The target is a DUF222 domain-containing protein from a Chloroflexota bacterium, and the sequence below may be only one domain of it. DUF marks a family whose function was unknown when it was named.

Target sequence: MADGLEKLEAAAQDFRREADFDFVDPKRLAAVIDGLQGDLCKVLDRGRQRGDYQLARLSPASWAARTCAMSRHSAADRLCVGMHLDSMPETSAALANGEIGYQAASALCHLRDQLGDRWQPDNEAEMVGYARRFSLEHFHACCRHARHVADPDGFDKDCAQDFERRWLNVDPMLDGMHSVDGVLDPVTGAAFRTALDSLAVWRGPEDTRNHGRGWPTPWPSCSTTT

The site is mostly helical. One part runs from N123 to V149 and includes charged or polar residues (E126, R133, E137, R144, H145) beside greasy ones (M127, A141, A146). F155 and F163 lie further along, and a second stretch from D185 to L199 offers mainly small or hydrophobic side chains such as V187, A190, A191 and A195.

The binder is an 88-residue minibinder with three helices. Its first residues form a loop near E126 and M127, helix 1 lies near Y130 and H145, helix 2 runs along A190 to L199, and helix 3 reaches R144, V187 and D185.

Starting binder sequence: HFSGKSYEEDVKEQIKELKKELKELVKEVEKEADEKFSSEKDKEKKKIVEFLLDILKKTFNKFLENGDVYLAKILLKRFKKLFKKIFS

The predicted pose of the binder on its target:
């Protein structure tokens, strides 16, 4: 008999072959994907507990990254989530049922991890309730608030590290164009973006730039919530 | 409840206090700009202060729309330092 993973693989192959993507509900498909992402986190945590990374002679994050063909950063996220989901039954259930997305479940698991002994189990029900109701952006703000209230010193330390990691380069090129690249902390970045948006004013029907933006090129999407 | 009250209750209380703090900061900055940049030669400096106040208000409102009260607190703190430098 096929095991559960073999059945899942066959169903996914049938979906890919038979689906008319013009008629697939993206909300339902995203919920299935996010539930399976939580399952992958649990599988990786079992492998970590067995010591599979030691057999590979890698750190747990490098082992998971190689195994799943993902960045080390993404792998570290999955390991953090996997370490906590079994102790977070409301989060685990909401993720599996499609009530919350993976990124919300991850934010909550990372909050749990950051708080350590400051985490109380009663916190989970309240936070999952917010994860169901809020946009992902609002839920991230909710998690920042919870971190600040429960661990203000740790939160301030992380903010100081973010501030120290800022950099911005504006470099002239041979043709007179300038390259711009860098990383800004959340507060500086928000103020900088607001300032740029204020200067990028649509100048009416005579403007030959792209309509509705005021810039020659669109801003790259940096949001992971789209 | 991380602080003995719900997130929504705590955020609502902090938003009220932060809006008061913003109003006080804006009033003080406008007063000091009027006092220190009153001459025609200081006209451009006063316009820069007005632009910075606009950026502060817009960014502050974006943070409060998401309930991001701690980022709003940091924003206010940094703009206070910026205005102190401008008026020194």
């Amino acid at each position: 008999m096929a095991d559960g993973l073999e059945k899942l693989e066959a169903a996914a192959q049938d979906f890919r072959r038979e689906a008319d993507f013009d008629f697939v509900d993206p909300k339902r498909l995203a919920a299935v994907i996010d539930g399976l992402q939580g399952d992958l986190c649990k599988v990786l945590d079992r492998g970590r507990q067995r010591g599979d990374y030691q057999l590979a002679r890698l750190s747990p994050a490098s082992w998971a990254a190689r195994t799943c063909a993902m960045s080390r950063h993404s792998a570290a996220d999955r390991l953090c989530v996997g370490m906590h989901l079994d102790s977070m039954p409301e989060t685990s259930a909401a993720l599996a049922n499609g009530e919350i997305g993976y990124q919300a479940a991850s934010a909550l698991c990372h909050l749990r991890d950051q708080l350590g002994d400051r985490w109380q189990p009663d916190n989970e029900a309240e936070m999952v309730g917010y994860a169901r109701r809020f946009s992902l952006e609002h839920f991230h703000a909710c998690c920042r608030h919870a971190r600040h209230v429960a661990d203000p010193d740790g939160f301030d330390k992380d903010c100081a590290q973010d501030f120290e990691r800022r950099w911005l380069n504006v470099d002239p090129m041979l043709d007179g164009m300038h390259s711009v690249d860098g990383v800004l902390d959340p507060v500086t970045g928000a103020a900088f973006r607001t300032a740029l948006d204020s200067l990028a004013v649509w100048r009416g029907p005579e403007d030959t730039r792209n309509h509705g933006r005021g810039w020659p090129t669109p801003w790259p999407s940096c949001s992971t919530t789209t | 409840h991380f602080s003995g009250k719900s997130y929504e209750e705590d955020v609502k209380e902090q938003i009220k206090e932060l809006k008061k703090e913003l109003k006080e900061l804006v009033k003080e900055v406008e007063k000091e700009a009027d006092e220190k940049f009153s001459s025609e030669k200081d006209k451009e400096k006063k316009k820069i202060v007005e632009f910075l106040l606009d950026i502060l208000k817009k960014t502050f409102n974006k943070f409060l729309e998401n309930g991001d009260v701690y980022l709003a607190k940091i924003l206010l703190k940094r703009f206070k330092k910026l205005f102190k430098k401008i008026f020194s």

Every structure, contact and outcome described here is computed, not measured: plausible, but untested in the laboratory. Each step edits the best design so far and is compared with it.

## Step 1: H1N/F2I

Both edits are in the binder's opening loop. H1 makes a backbone hydrogen bond to the target's E126, while the F2 ring rests against L115, N123, M127, A146 and V149. H1N puts in a smaller polar side chain, and F2I trades an aromatic ring for a branched aliphatic one.

Predicted binding is unchanged, so the starting binder remains the best design so far. N1 now only grazes N123 and E126, and I2 keeps just A146. The contacts shrink without a matching change in outcome, and they don't explain why.

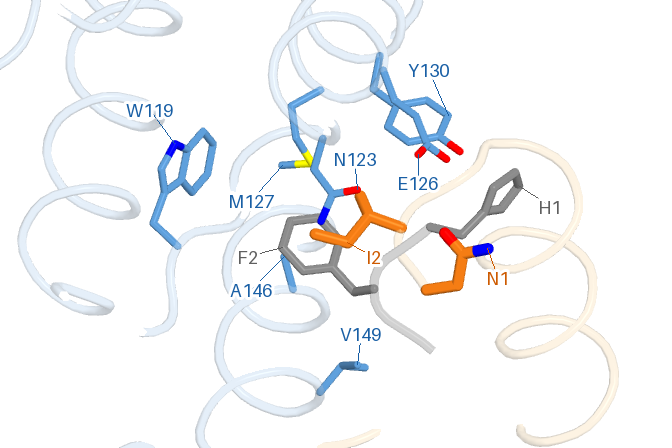
Close-up of H1N/F2I with the old side chains in gray, the new ones in orange and target residues, including N123, E126, M127 and A146, in blue. The close-ups each come from a single predicted structure, whose polar contacts are dashed; the description keeps to bonds found in a majority of the models.

## Step 2: Y7E

Y7 sits on helix 1. Its side chain lies among the target's Y130, F134, C142 and H145, and its backbone hydrogen-bonds to E126. Y7E replaces a large aromatic side chain with a negatively charged one.

Computed binding goes down sharply, and the edit is not kept. The model no longer places the binder on the target with any confidence, so there are no new contacts to read. A likely reason is that glutamate cannot replace the tyrosine ring's contact with the aromatic residues Y130 and F134.

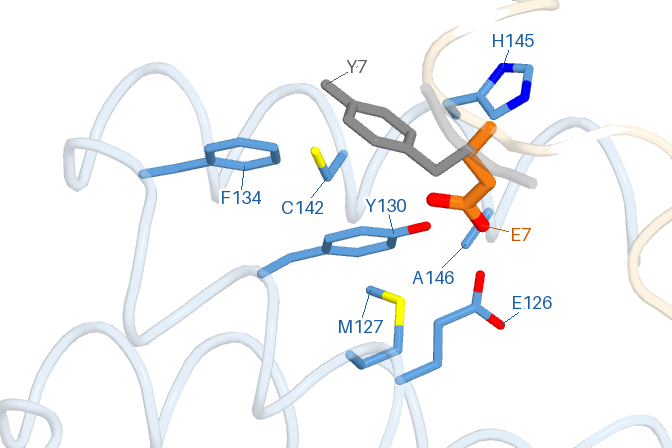
Close-up of Y7E, with target residues E126, M127, Y130, F134, C142, H145 and A146.

## Step 3: G4L

G4 is in the opening loop. Glycine has no side chain, and here it makes no lasting contact with the target. G4L adds a medium-sized hydrophobic side chain.

The edit is predicted to improve binding, and the binder with L4 becomes the best design so far. L4 now touches M127 and A146, and its backbone hydrogen-bonds to E126 and Y130. The neighbors shift too: F2 gives up M127 and A146 but reaches A150 and gains a backbone hydrogen bond to N123, S3 hydrogen-bonds to E126, and H1 loses its own bond there. The gain probably comes from a greasy side chain covering the hydrophobic patch at M127 and A146.

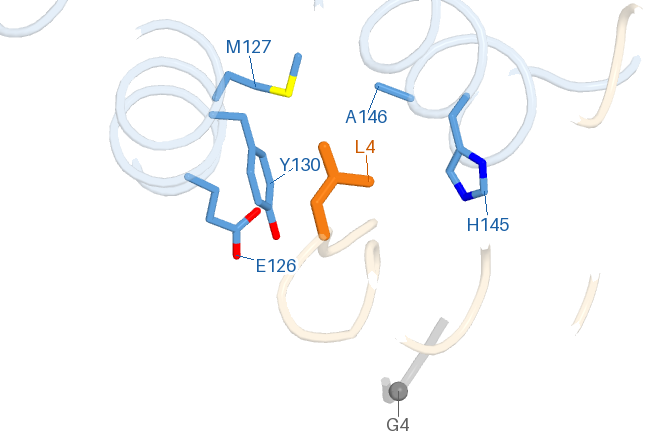
Close-up of G4L, with the old binder laid onto the new pose and target residues E126, M127, Y130, H145 and A146.

## Step 4: E8Q/R78H

These edits are on different helices. On helix 1, E8 touches Y130 and forms a salt bridge with the target's R133. On helix 3, R78 touches F163 and V187, forms a salt bridge with D185 and hydrogen-bonds to T188. E8Q removes a negative charge, and R78H replaces a long, positively charged side chain with a shorter one that is often neutral.

By the model, this version is far less likely to bind, and the best design so far stays as it was. Q8 has no lasting contact, while H78 still touches F163 and V187 but loses its polar links. In the loop, F2 regains A146 but loses its bond to N123, and S3 loses its bond to E126. Losing two charge pairs is a reasonable explanation, though the step can't show which loss matters more.

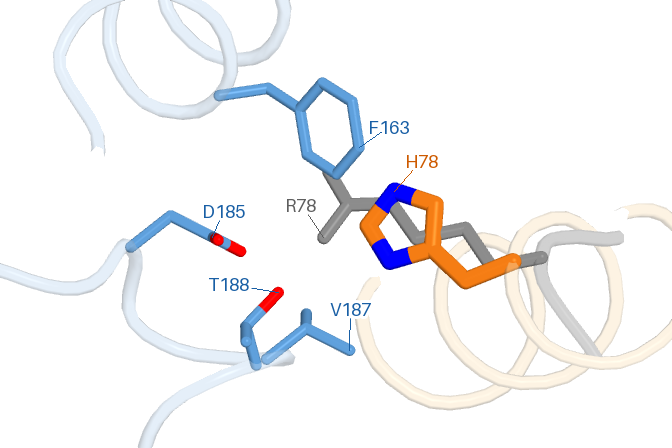
Close-up of R78H, with target residues F163, D185, V187 and T188.

## Step 5: N66H

N66, near the end of helix 2, touches E137 and H138 and hydrogen-bonds to E137. N66H brings in a larger, ring-shaped polar side chain.

Predicted binding is about the same, so N66 stays. H66 keeps both neighbors but not the hydrogen bond. That bond may therefore add little here.

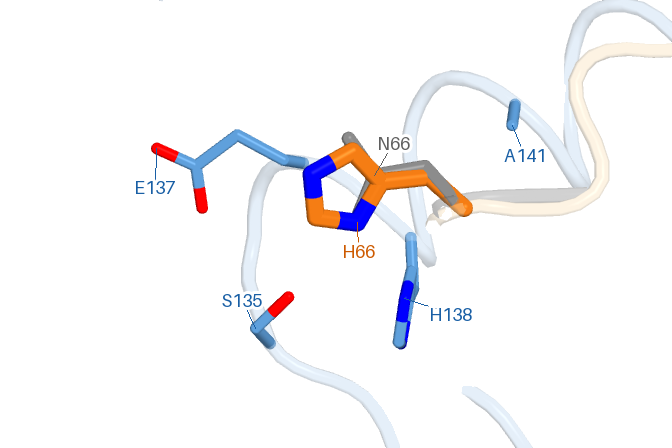
Close-up of N66H, with target residues S135, E137, H138 and A141.

## Step 6: I55V/Y70D

I55, on helix 2, rests against A191, T194 and A195. Y70, on helix 3, touches H145, H148 and F155. I55V trims a hydrophobic side chain slightly, while Y70D exchanges an aromatic ring for a small negative charge.

Computed binding goes up, and the binder carrying both edits, along with L4, is now the best design so far. V55 keeps all three of I55's contacts. D70 hydrogen-bonds to H145 and H148, keeps F155 and adds R144. Nearby, D68 also touches R144, I74 trades C159 for F155, and N66 loses its bond to E137. The new contacts suggest that a negative charge suits this pocket beside an arginine and two histidines, but since the edits came together, neither can claim the gain alone.

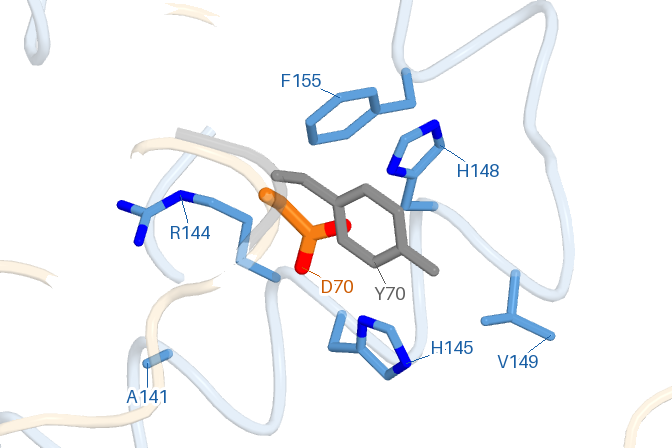
Close-up of Y70D, with target residues A141, R144, H145, H148, V149 and F155.

## Step 7: D10F/G67A

D10, on helix 1, hydrogen-bonds to H145. G67, in the loop before helix 3, lightly grazes H138 and A141. D10F swaps a charge for an aromatic ring, and G67A adds a single methyl group.

The model sees no real difference, and neither edit is carried forward. F10 still touches H145 but without the hydrogen bond, and A67 sits against H138. Ring contact with the histidine may make up for the lost bond.

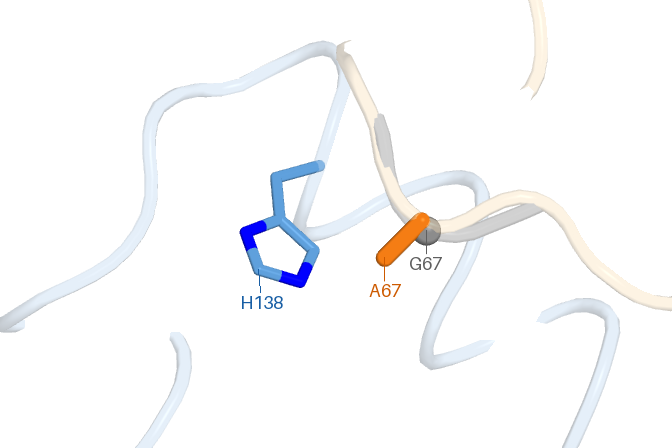
Close-up of G67A, with target residue H138.

## Step 8: L71Y

L71 faces the target from helix 3, touching R144, P186 and V187. L71Y keeps a bulky side chain but adds a ring and a hydroxyl group.

Predicted binding holds level, and L71 stays. Y71 keeps all three contacts and adds a hydrogen bond to R144. Elsewhere, I74 gains C159 while R78 loses V187. The extra bond brings no predicted benefit, perhaps because of small losses like that one.

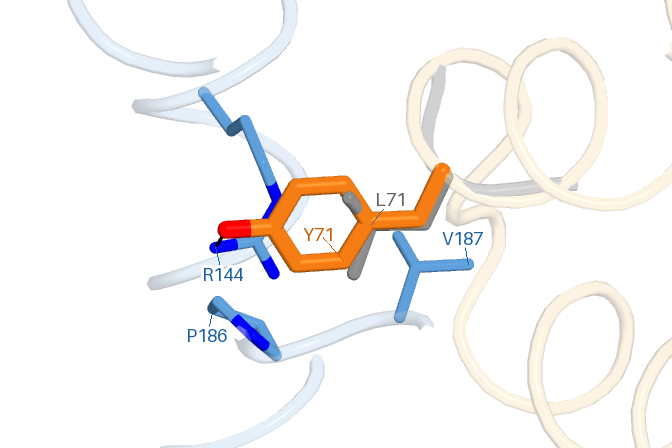
Close-up of L71Y, with target residues R144, P186 and V187.

## Step 9: G67A

This edit now appears on its own. In the best design so far, G67 still only grazes H138 and A141.

Binding is again predicted to be unchanged, and G67 remains. A67 touches H138, as it did beside F10. One methyl group at the edge of the contact seems too small a change to matter.

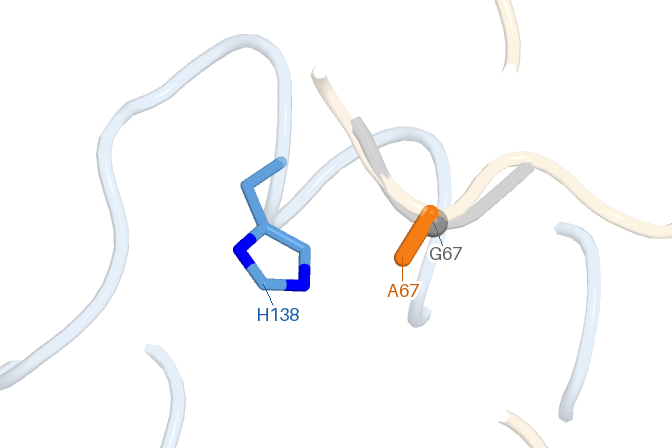
Close-up of G67A, with target residue H138.

## Step 10: L4F/K58R

L4 covers M127 and A146, with a backbone hydrogen bond to Y130. K58, on helix 2, touches T194 and hydrogen-bonds to S198. L4F enlarges the hydrophobic side chain, and K58R keeps the positive charge.

The computed result is about even, so L4 and K58 stay. F4 adds N123 and E126 to its contacts and a backbone bond to E126, while R58 repeats what K58 did. F2 also reaches R118, K5 gains a backbone bond to Y130, and N66 regains its bond to E137. These additions look favorable, and the contacts don't show why they fail to help.

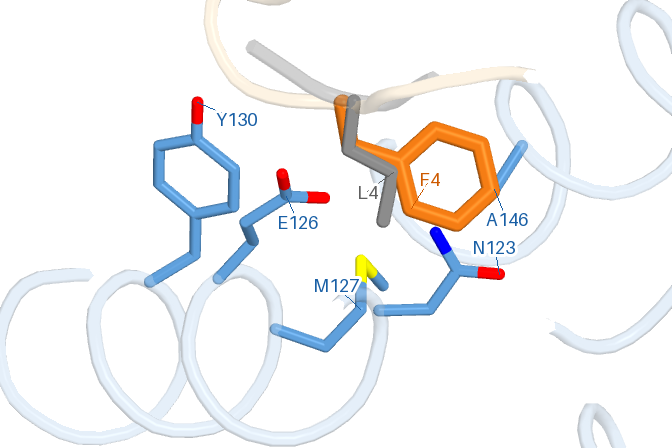
Close-up of L4F, with target residues N123, E126, M127, Y130 and A146.

## Step 11: D10E/L71Y

D10 hydrogen-bonds to H145, and L71 touches R144, P186 and V187. D10E lengthens the acidic side chain without changing its charge, and L71Y returns with a new partner.

Predicted binding does not move, and the best design so far is kept. E10 preserves the bond to H145, and Y71 again adds one to R144. F79 gains A191, while R78 loses V187. Keeping the acidic group at position 10 fits the level result.

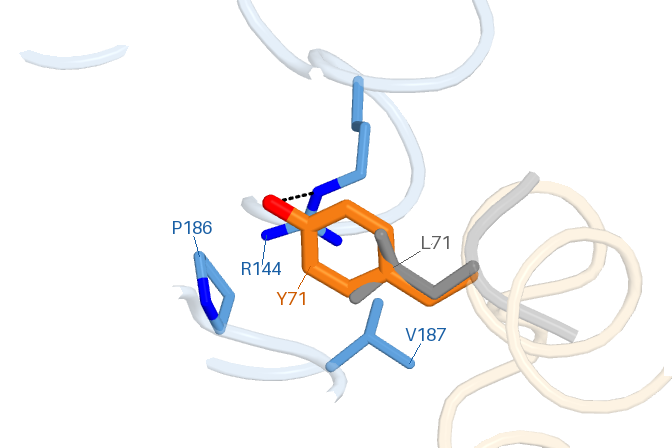
Close-up of L71Y, with target residues R144, P186 and V187.

## Step 12: T59R/L75F

T59, on helix 2, touches A190 and A191 and hydrogen-bonds to T194. L75, on helix 3, rests against V187. T59R introduces a long, charged side chain, and L75F a larger, aromatic one.

The pair is predicted to impair binding and is dropped. R59 hydrogen-bonds to T194 and to the backbone of A190, but no longer touches A191. F75 keeps V187 and reaches A191. Meanwhile V55 loses A191 and K58 loses T194. The added bulk may disturb this closely fitted area, though the two edits can't be separated.

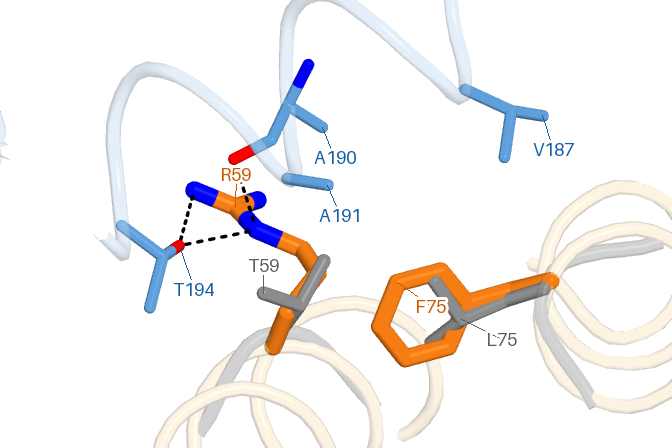
Close-up of T59R/L75F, with target residues V187, A190, A191 and T194.

## Step 13: S3F

S3, in the opening loop, only brushes N123. S3F replaces a small polar side chain with a large aromatic one.

By the model, binding is neither more nor less likely, and S3 stays. F3 touches Y130, H145 and A146, with a backbone bond to E126. H1 gains E126 and a backbone bond to D122, and F2 gains L111, but L4 loses its bond to Y130 and I74 loses F155. The gains and losses may roughly cancel.

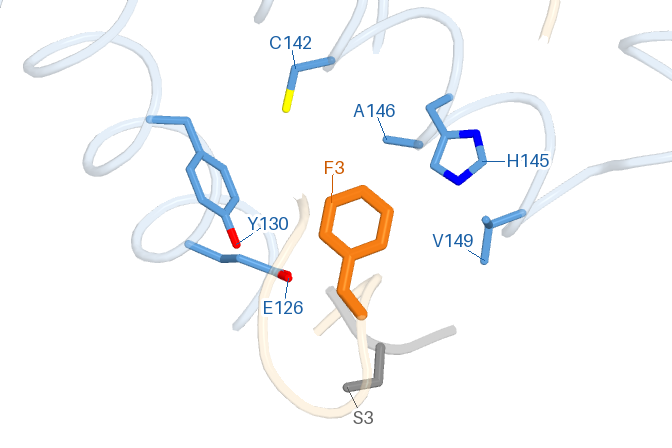
Close-up of S3F, with the old binder laid onto the new pose and target residues E126, Y130, C142, H145, A146 and V149.

## Step 14: K58L

K58 touches T194 and hydrogen-bonds to S198. K58L removes the charge and leaves a hydrophobic side chain.

Predicted binding is unchanged, and K58 is kept. L58 still touches T194 but loses the bond to S198. Neither the charge nor that bond appears to be essential here.

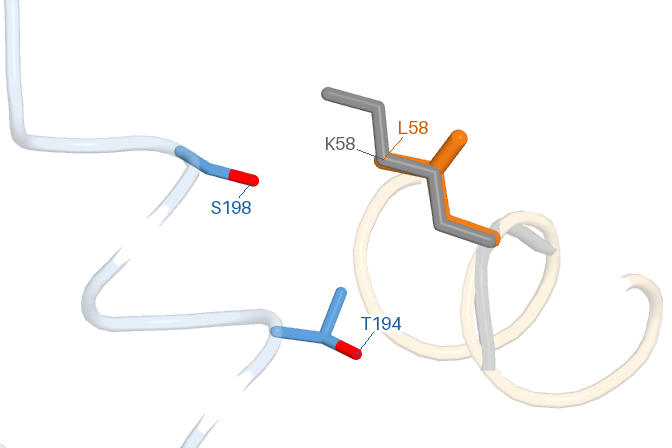
Close-up of K58L, with target residues T194 and S198.

## Step 15: L4R/I74T

L4 covers M127 and A146 and has a backbone bond to Y130. I74, on helix 3, touches F155 and V187. L4R puts a long positive charge in the loop, and I74T makes a hydrophobic side chain smaller and more polar.

Computed binding goes down, and the edits are not adopted. R4 has no lasting contact with the target, and T74 keeps V187 but loses F155, while V69 gains H145. Both edits give up hydrophobic contact, which probably explains the drop, but their shares are unknown.

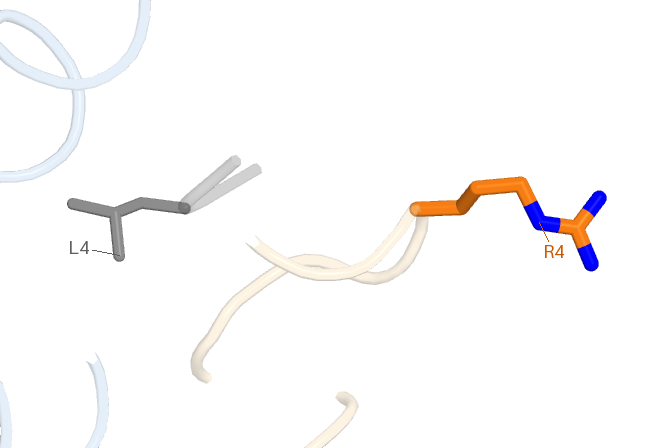
Close-up of L4R, with the old binder laid onto the new pose and no target residue close enough to be drawn.

## The final design

The overall best is the binder from step 6, which carries G4L, I55V and Y70D. It is predicted to bind far better than the starting design.

Final binder sequence: HFSLKSYEEDVKEQIKELKKELKELVKEVEKEADEKFSSEKDKEKKKIVEFLLDVLKKTFNKFLENGDVDLAKILLKRFKKLFKKIFS

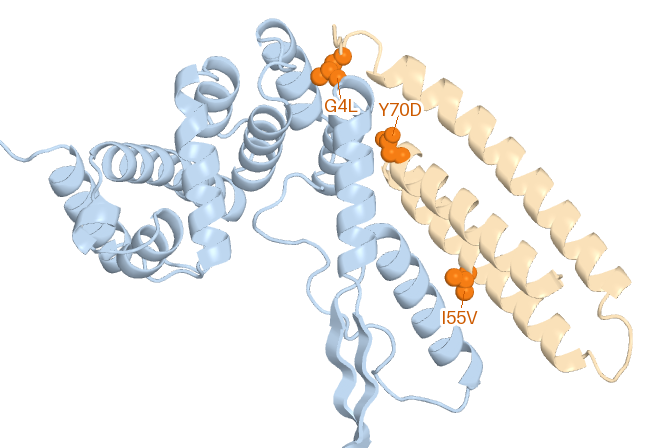
The whole final complex, with the target in pale blue, the binder in pale orange and the side chains that differ from the start as orange spheres.

## What this target wants from a binder

The predictions favor an aromatic residue at position 7, against Y130 and F134; Y7E is the clearest single loss. At position 4 they favor a hydrophobic side chain over M127 and A146. Leucine improves on glycine and phenylalanine does as well, while arginine appears only in a losing pair.

Charge should match the target. Keeping E8 opposite R133 and R78 opposite D185 is prudent, although they were only changed together. An acidic residue at position 70 suits R144, H145 and H148, with the caution that Y70D arrived alongside I55V.

Along A190, A191 and V187, the modest side chains T59, V55 and L75 are the safer choice, since the bulkier pair at 59 and 75 did worse. I74 is best left hydrophobic, again on evidence from a pair.

Other positions look tolerant: 10 accepts aspartate, glutamate or, beside G67A, phenylalanine; 58 accepts lysine, arginine or leucine; and 3, 66, 67 and 71 each took an edit without predicted harm. What to avoid is a charge where Y7 sits, the loss of hydrophobic cover near M127, and giving up the charge pairs. An extra hydrogen bond or contact, by itself, is no promise of better predicted binding.